Reshaping a minibinder against a Spo0A homolog

The target is the Stage 0 sporulation protein A homolog from Acetobacterium.

Target sequence: MNNQIACYIADDSSLIRKIMSGICDEMGLSVLAEYENGDSMYESLTMLERTSPDVIFLDINMPGRSGKDLLDLLLDLNPEFIIIIVSSVDDTLLIKECLELGASNFIHKNTGKNAMKEIITTTLKNNGLV

Starting binder: SRERRLRRLKFALRLLAGYTRMDKRGGRMAIAREFYRAFLRMEGKIRALDPDYTFDVRGVAFD

Folding the sequences together gives this model.
């Protein structure tokens, strides 16, 4: 059967979610769910309402709960989650903090599609998925 | 698994080292020191799981 890599996308921008889901489609990744806020995603994961993802694309700047707190909660829930941070701002200290908390990689929202695919591919290879 | 977690930590260490080198070369020394401190903390985490771990620190270390 198909062992397609499963993804969630959490970002409050519908444009960014569409861009990311398009990239996932082009790469053969299955986007199982999209969320516009992190608390909704976390609640869904704790309720086991659908298949858990392999990869979570997480916008660190969403309204509500701090993106860093959410990153901690997600990795407490499942340390195997591959979390790729997506940000609209080049905050180098934020990159440092997220990597220390256990994020697998980081993508700027202004990054071109090919560069985004390279970052995703590198992350998946490092985690043994491709 | 322990092996996937260790591989993830080692990859993150490479990224922290790269940012340290980049900011040092760019003259942003305060930022480079912040990345270097994070690098050292991550290295400690890795060695707790893999005591024989070594990393080429050329261009990373201060002093």
């Amino acid at each position: 059967m198909n062992n397609q890599i499963a993804c969630y996308i959490a970002d409050d921008s519908s444009l960014i979610r569409k861009i990311m889901s398009g990239i996932c489609d082009e790469m053969g990744l299955s986007v199982l769910a999209e969320y516009e806020n992190g608390d909704s995603m976390y609640e869904s994961l704790t309720m086991l309402e659908r298949t858990s993802p392999d990869v979570i694309f997480l916008d660190i700047n969403m309204p509500g709960r701090s993106g860093k707190d959410l990153l901690d909660l997600l990795l407490d829930l499942n340390p195997e989650f591959i979390i790729i941070i997506v940000s609209s701002v080049d905050d180098t200290l934020l990159i440092k903090e997220c990597l220390e908390l256990g994020a697998s990689n980081f993508i700027h929202k202004n990054t071109g599609k090919n560069a985004m695919k390279e970052i995703i591919t590198t992350t998946l290879k490092n985690n043994g998925l491709v | 698994s322990r092996e996937r977690r260790l591989r993830r930590l080692k990859f993150a260490l490479r990224l922290l080292a790269g940012y340290t080198r980049m900011d040092k070369r760019g003259g942003r020394m305060a930022i480079a020191r912040e990345f270097y401190r994070a690098f050292l903390r991550m290295e400690g985490k890795i060695r707790a799981l893999d005591p024989d771990y070594t990393f080429d620190v050329r261009g990373v270390a201060f002093d």

Every structure here is modeled, and every outcome is a prediction drawn from those models rather than a measurement.

Round 1 mutates the binder's second helix with M42->R, and the result ranks worse than the starting design, our first template. M42 rests against the target's E100. Arginine might seem a natural partner for that glutamate, but the variant has no reliable docked position. Another positive charge beside the binder's R41 may suit this spot less than a nonpolar side chain.

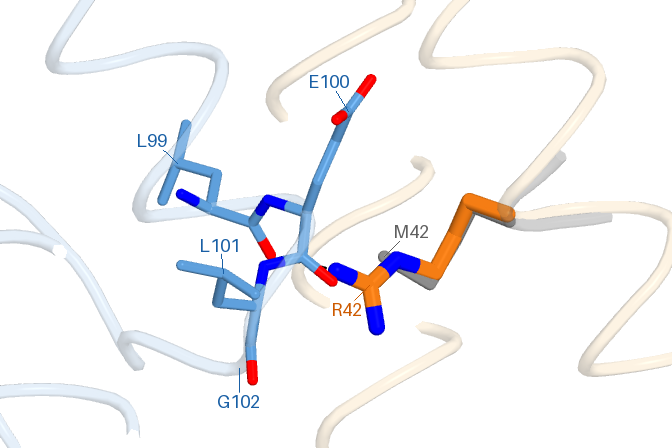
M42->R near target L99 and E100, with the old side chain gray, the new one orange and target residues blue. The close-ups each come from a single predicted structure, whose polar contacts are dashed; a bond that most other predictions lack is treated as absent in the text.

Round 2 combines R8->E + R41->E, which is predicted to impair binding. R8, on the first helix, hydrogen bonds to the target backbone at P79 and F81, while R41 forms a salt bridge with E100. Glutamate can play neither role, and the model cannot place the variant confidently. Either reversal could be responsible.

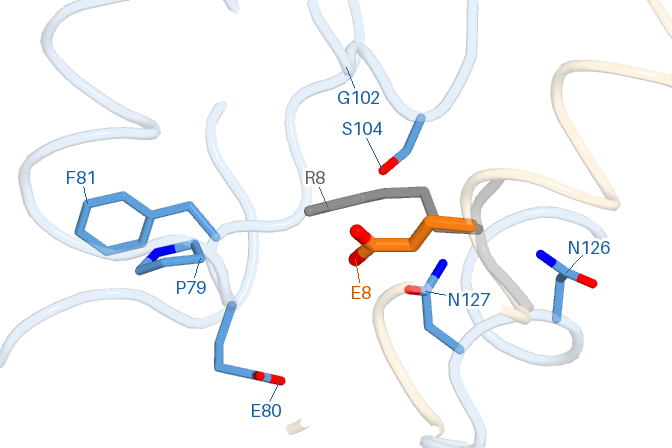
R8->E near target P79, E80 and F81, with the variant overlaid on the template's pose.

In round 3, D23->Q + E43->R ranks far better and becomes the template. Neither original residue has a steady target contact. Afterward, Q23 on the first helix just grazes the target's T92, R43 on the second still has no partner, and the binder's K45 loses its hydrogen bond to the E100 backbone. These contacts do not explain the gain, and neither mutation can be credited alone.

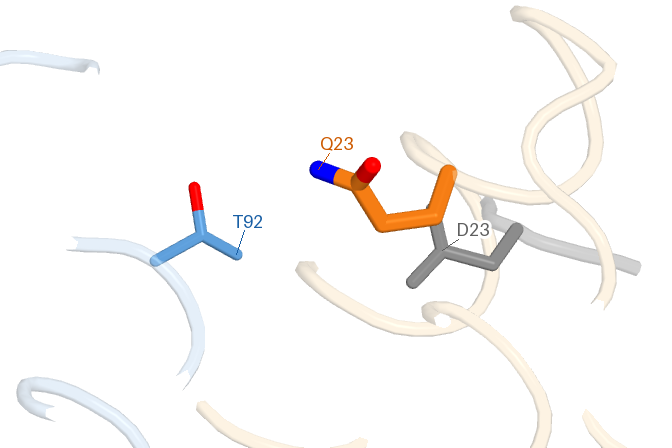
D23->Q beside target T92.

Round 4 brings F11->Y, which is computed to be unfavorable. F11 lies on the first helix against the target's N105, T122 and N126. Tyrosine keeps the T122 and N126 packing and hydrogen bonds to N105, and K45 regains its backbone bond. The new bond may not repay the cost of taking a hydroxyl out of water.

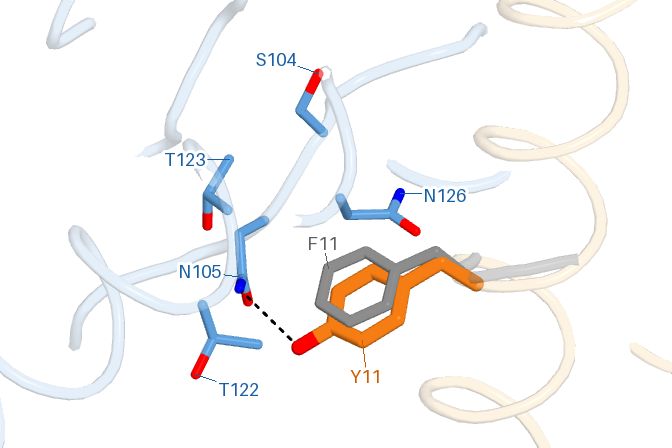
F11->Y among target N105, T122 and N126.

The calculation strongly disfavors R8->P in round 5. Proline cannot supply arginine's hydrogen bonds to the target's P79 and F81 backbone, and it tends to disrupt a helix. Either effect could explain why no convincing complex emerges.

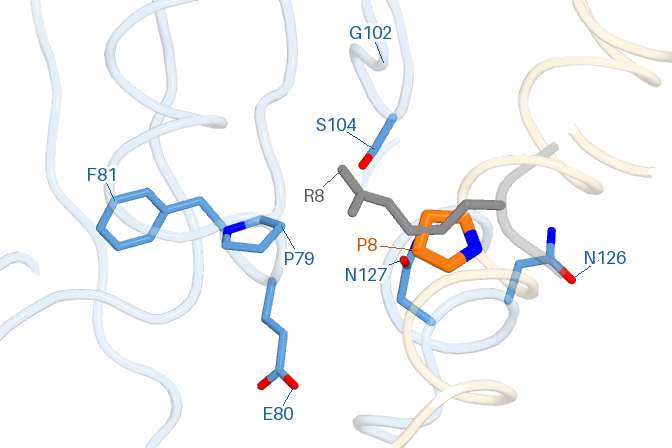
R8->P near target P79 and F81.

Round 6 pairs L15->W + I31->V and ranks far worse. L15, on the first helix, packs against the target's L99 and N105, while I31, on the second, only brushes T92 and L93. The variant's placement is uncertain. Crowding by tryptophan is plausible, though the two mutations are not separated.

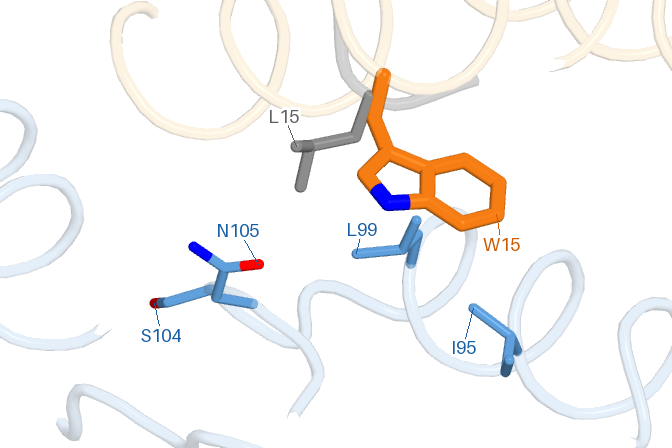
L15->W beside target L99 and N105.

E34->S, in round 7, is predicted to weaken binding. The glutamate on the second helix leans on the target's L93, whereas serine hydrogen bonds to K96. That bond may be poor compensation for losing a longer side chain and a negative charge near a lysine.

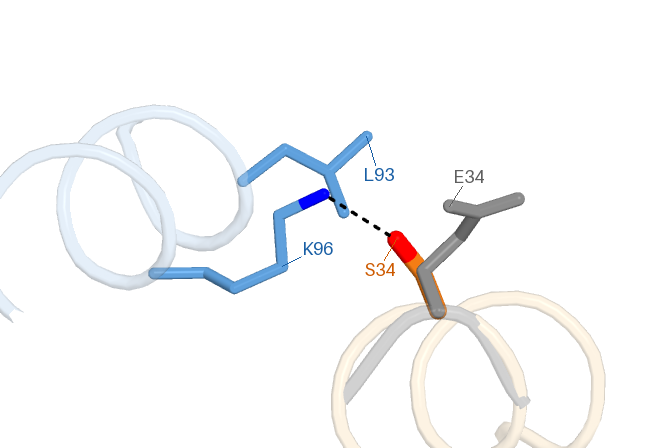
E34->S near target L93 and K96.

Round 8 introduces A12->R + R37->A, and the calculation favors the pair. A12, on the first helix, scarcely reaches the target's L99. Arginine hydrogen bonds to the backbone of L99 and E100 and packs against G102, where a target helix ends and its carbonyls should welcome a positive donor. Position 37 has no steady contact either way, and the binder's S1 loses a backbone bond to E80. R12 is the likelier contributor, but both mutations enter the template together.

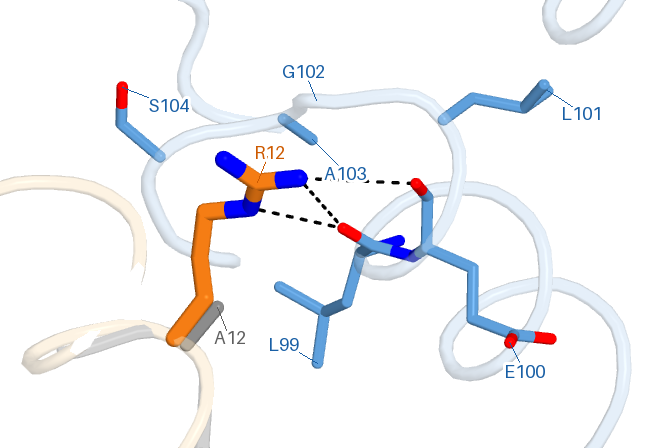
A12->R beside target L99, E100 and G102.

With R7->K, round 9 ranks about the same. Both side chains pack against the target's N126 from the first helix, so arginine's particular head group seems dispensable here. The template keeps R7.

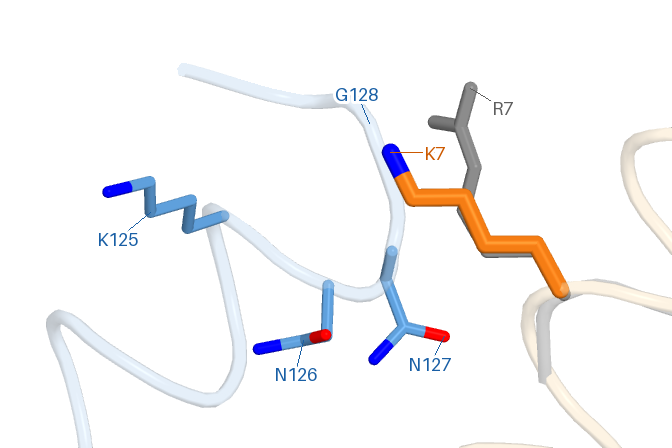
R7->K beside target N126.

Round 10 tests I31->S, computed to be unfavorable. Isoleucine lightly touches the target's T92 and L93, but serine grazes only T92, and the binder's Y19 stops packing on that threonine. I31 may help support its neighbors despite having little direct contact.

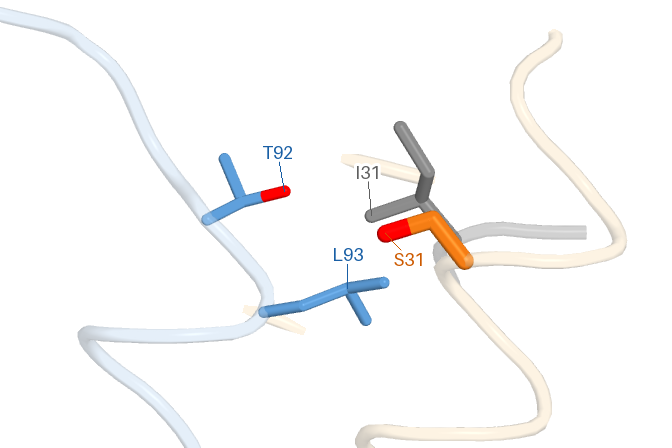
I31->S near target T92 and L93.

In round 11, R4->M + R12->Q ranks worse. R4, early in the first helix, makes a salt bridge to the target's E80 and a hydrogen bond to the N127 backbone, while methionine merely skims N127. Q12 still packs on G102, but its backbone partners shift from L99 and E100 to G102 and A103. Each mutation removes a positive charge, and either could account for the decline.

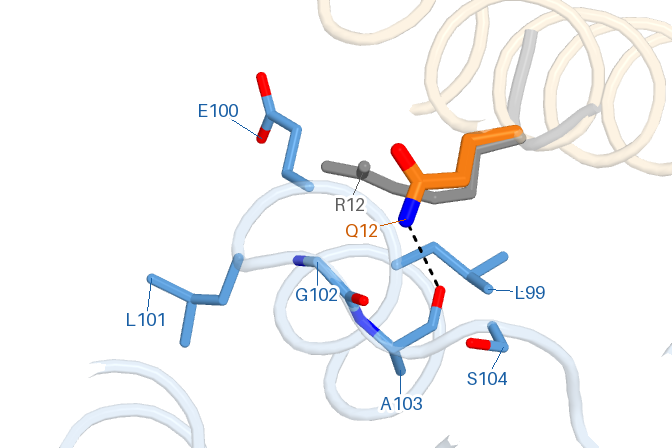
R12->Q along the target stretch from L99 to S104.

L16->Y is predicted to impair binding sharply in round 12. Leucine on the first helix makes a nonpolar contact with the target's L99, and with tyrosine the model finds no dependable binding arrangement. The larger, rigid ring probably does not fit.

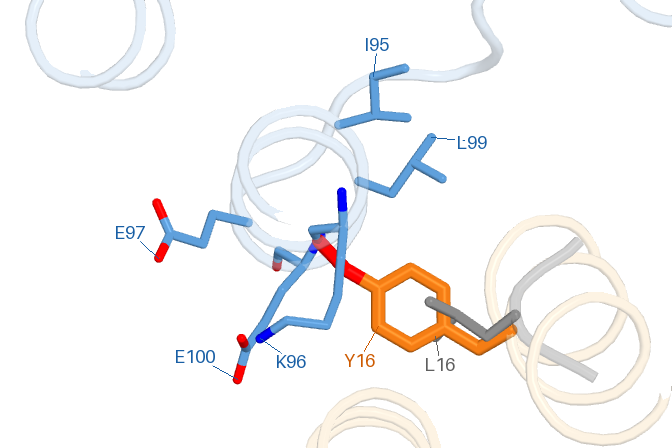
L16->Y near target K96 and L99.

Round 13, R7->W + L16->Y, is strongly disfavored by the calculation. The template packs these positions against the target's N126 and L99, respectively, but the variant cannot be docked with confidence. Since L16->Y does this alone, we learn little about tryptophan at position 7.

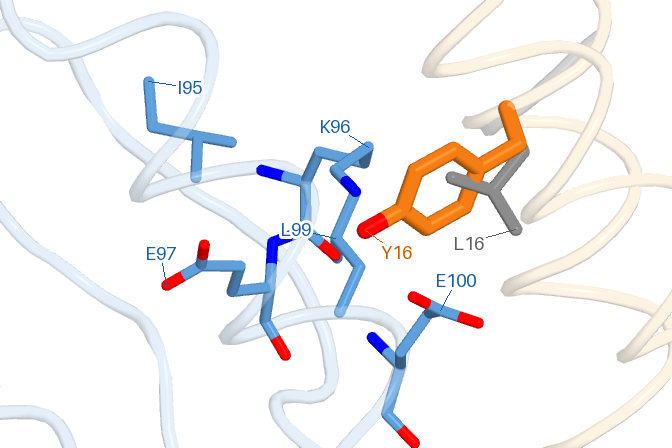
L16->Y near target K96 and L99, with the double mutant superimposed on the template's pose.

Round 14 makes R12->L + K45->R and ranks far worse. Leucine packs on the target's S104 but cannot reproduce R12's backbone hydrogen bonds. The binder's L15 also loses L99, and Y19 loses T92. Position 45, on the second helix, only grazes E100 with either side chain, so suspicion falls on position 12, without proof.

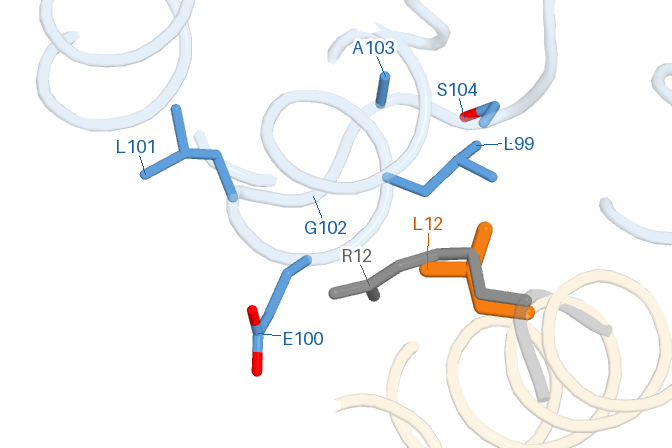
R12->L near target L99, G102 and S104.

A38->L, in round 15, is computed to be highly unfavorable. Both residues pack against the target's K96 and E100 from the second helix. With leucine, however, the binder's E34 moves from L93 to K96, and R41 is no longer close to the like-charged K96. The extra bulk seems to displace a helix that alanine lets sit close.

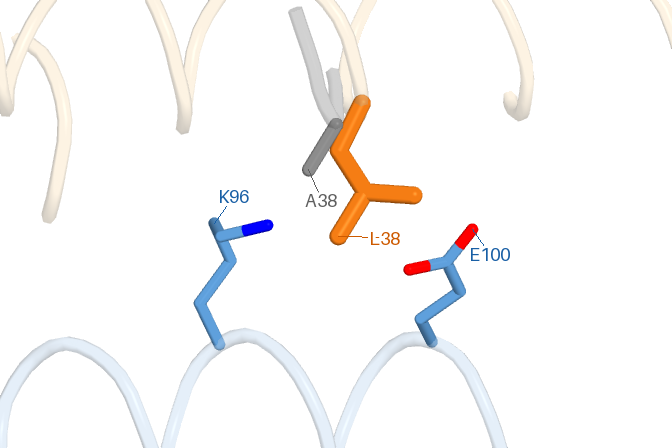
A38->L against target K96 and E100.

Round 16 tries L15->G, which ranks far worse. Glycine removes the side chain that packs on the target's L99 and N105, and the model no longer settles on a complex. Lost packing and a floppier helix could both contribute.

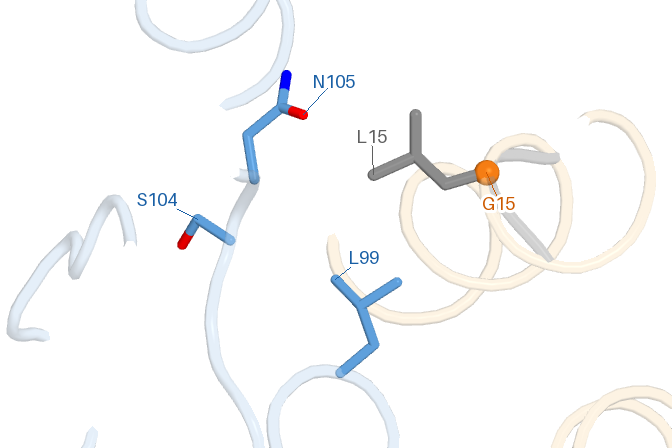
L15->G near target L99 and N105, with the variant laid over the template's pose.

In round 17, R12->E is predicted to impair binding severely, and its docking is uncertain. Glutamate cannot donate arginine's hydrogen bonds to the target's L99 and E100 backbone, and its charge probably repels those carbonyls. This single mutation shows that position 12 matters in its own right.

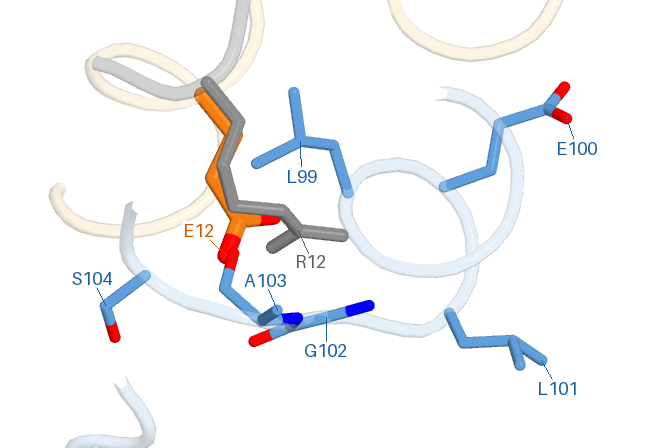
R12->E beside target L99, E100 and G102.

Round 18 makes R7->L, which is predicted to improve binding and joins the template. Leucine packs on the target's N126, as arginine did, and the binder's E34 adds packing on K96. Since lysine made no difference, this site may prefer an uncharged, helix-friendly side chain, though the contacts alone do not settle it.

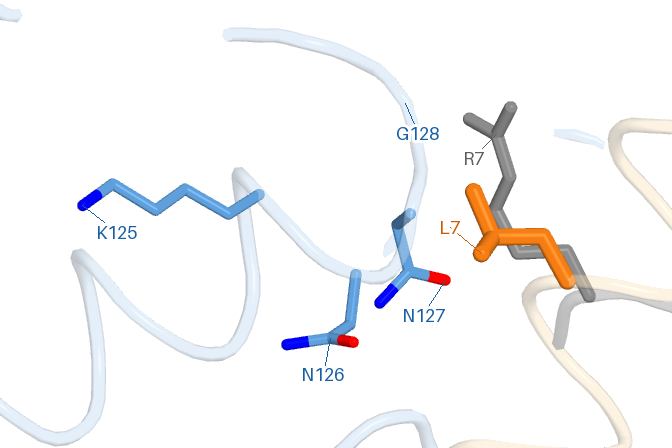
R7->L near target K125 and N126.

Round 19 combines F11->Y + G44->A, computed to be roughly neutral, so the template stands. Tyrosine again hydrogen bonds to the target's N105 while keeping contact with T122, T123 and N126. Position 44, on the second helix, has no steady contact before or after, and the binder's I31 now packs on T92. Alanine may offset a tyrosine penalty by steadying the helix, but the template has also changed since round 4.

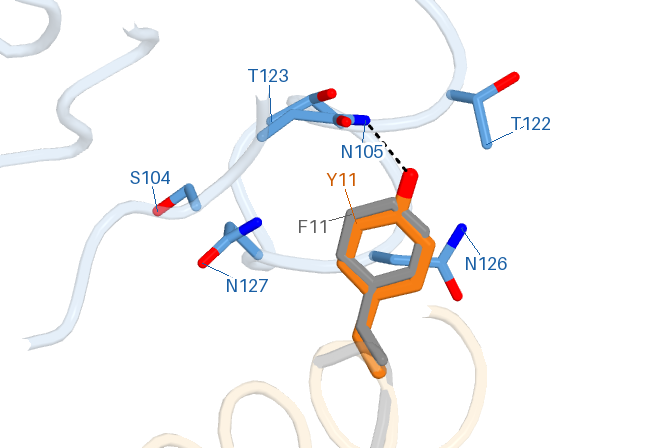
F11->Y among target N105, T122, T123 and N126.

The best design is the one from round 18, carrying R7->L + A12->R + D23->Q + R37->A + E43->R. It ranks far better than the start, and its interface is predicted with confidence.

Final binder: SRERRLLRLKFRLRLLAGYTRMQKRGGRMAIAREFYAAFLRMRGKIRALDPDYTFDVRGVAFD

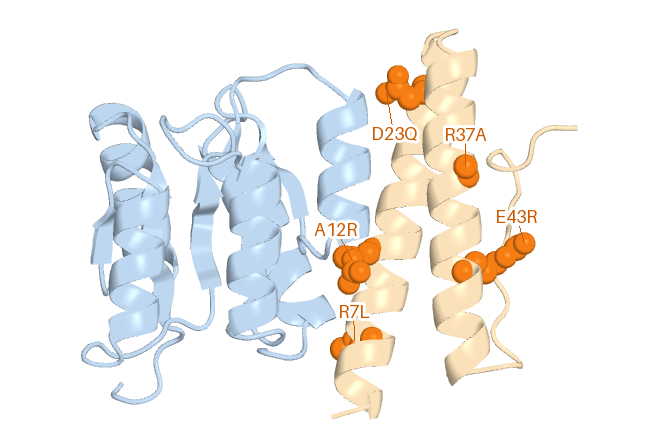
The whole final complex, with the target pale blue, the binder pale orange and side chains that differ from the start as orange spheres.

For this target, the predictions favor a nonpolar core bordered by arginines. On the binder's first helix, that means leucines at 15 and 16 against the target's L99, F11 against N105, T122, T123 and N126, and leucine at 7 on N126. R4 and R8 engage the target's E80 and N127, with R8 also bonding to the P79 to F81 backbone, and R12 bonds to the backbone of L99. The binder's R14 and Y19, never varied, contact N126 and I95.

On the second helix, the predictions favor glutamate at 34 by the target's L93 and K96, a small alanine at 38, and nonpolar residues at 31 and 42. F35, also never varied, covers the target's T92, I95 and K96, while R41 pairs with E100. Q23 and R43 are favored as a pair, for unclear reasons.

The calculations argue against extra bulk at binder positions 16 and 38, glycine at 15, proline at 8 and a negative charge at 12. They also caution against chasing hydrogen bonds, since those added by Y11 and S34 bring no predicted gain.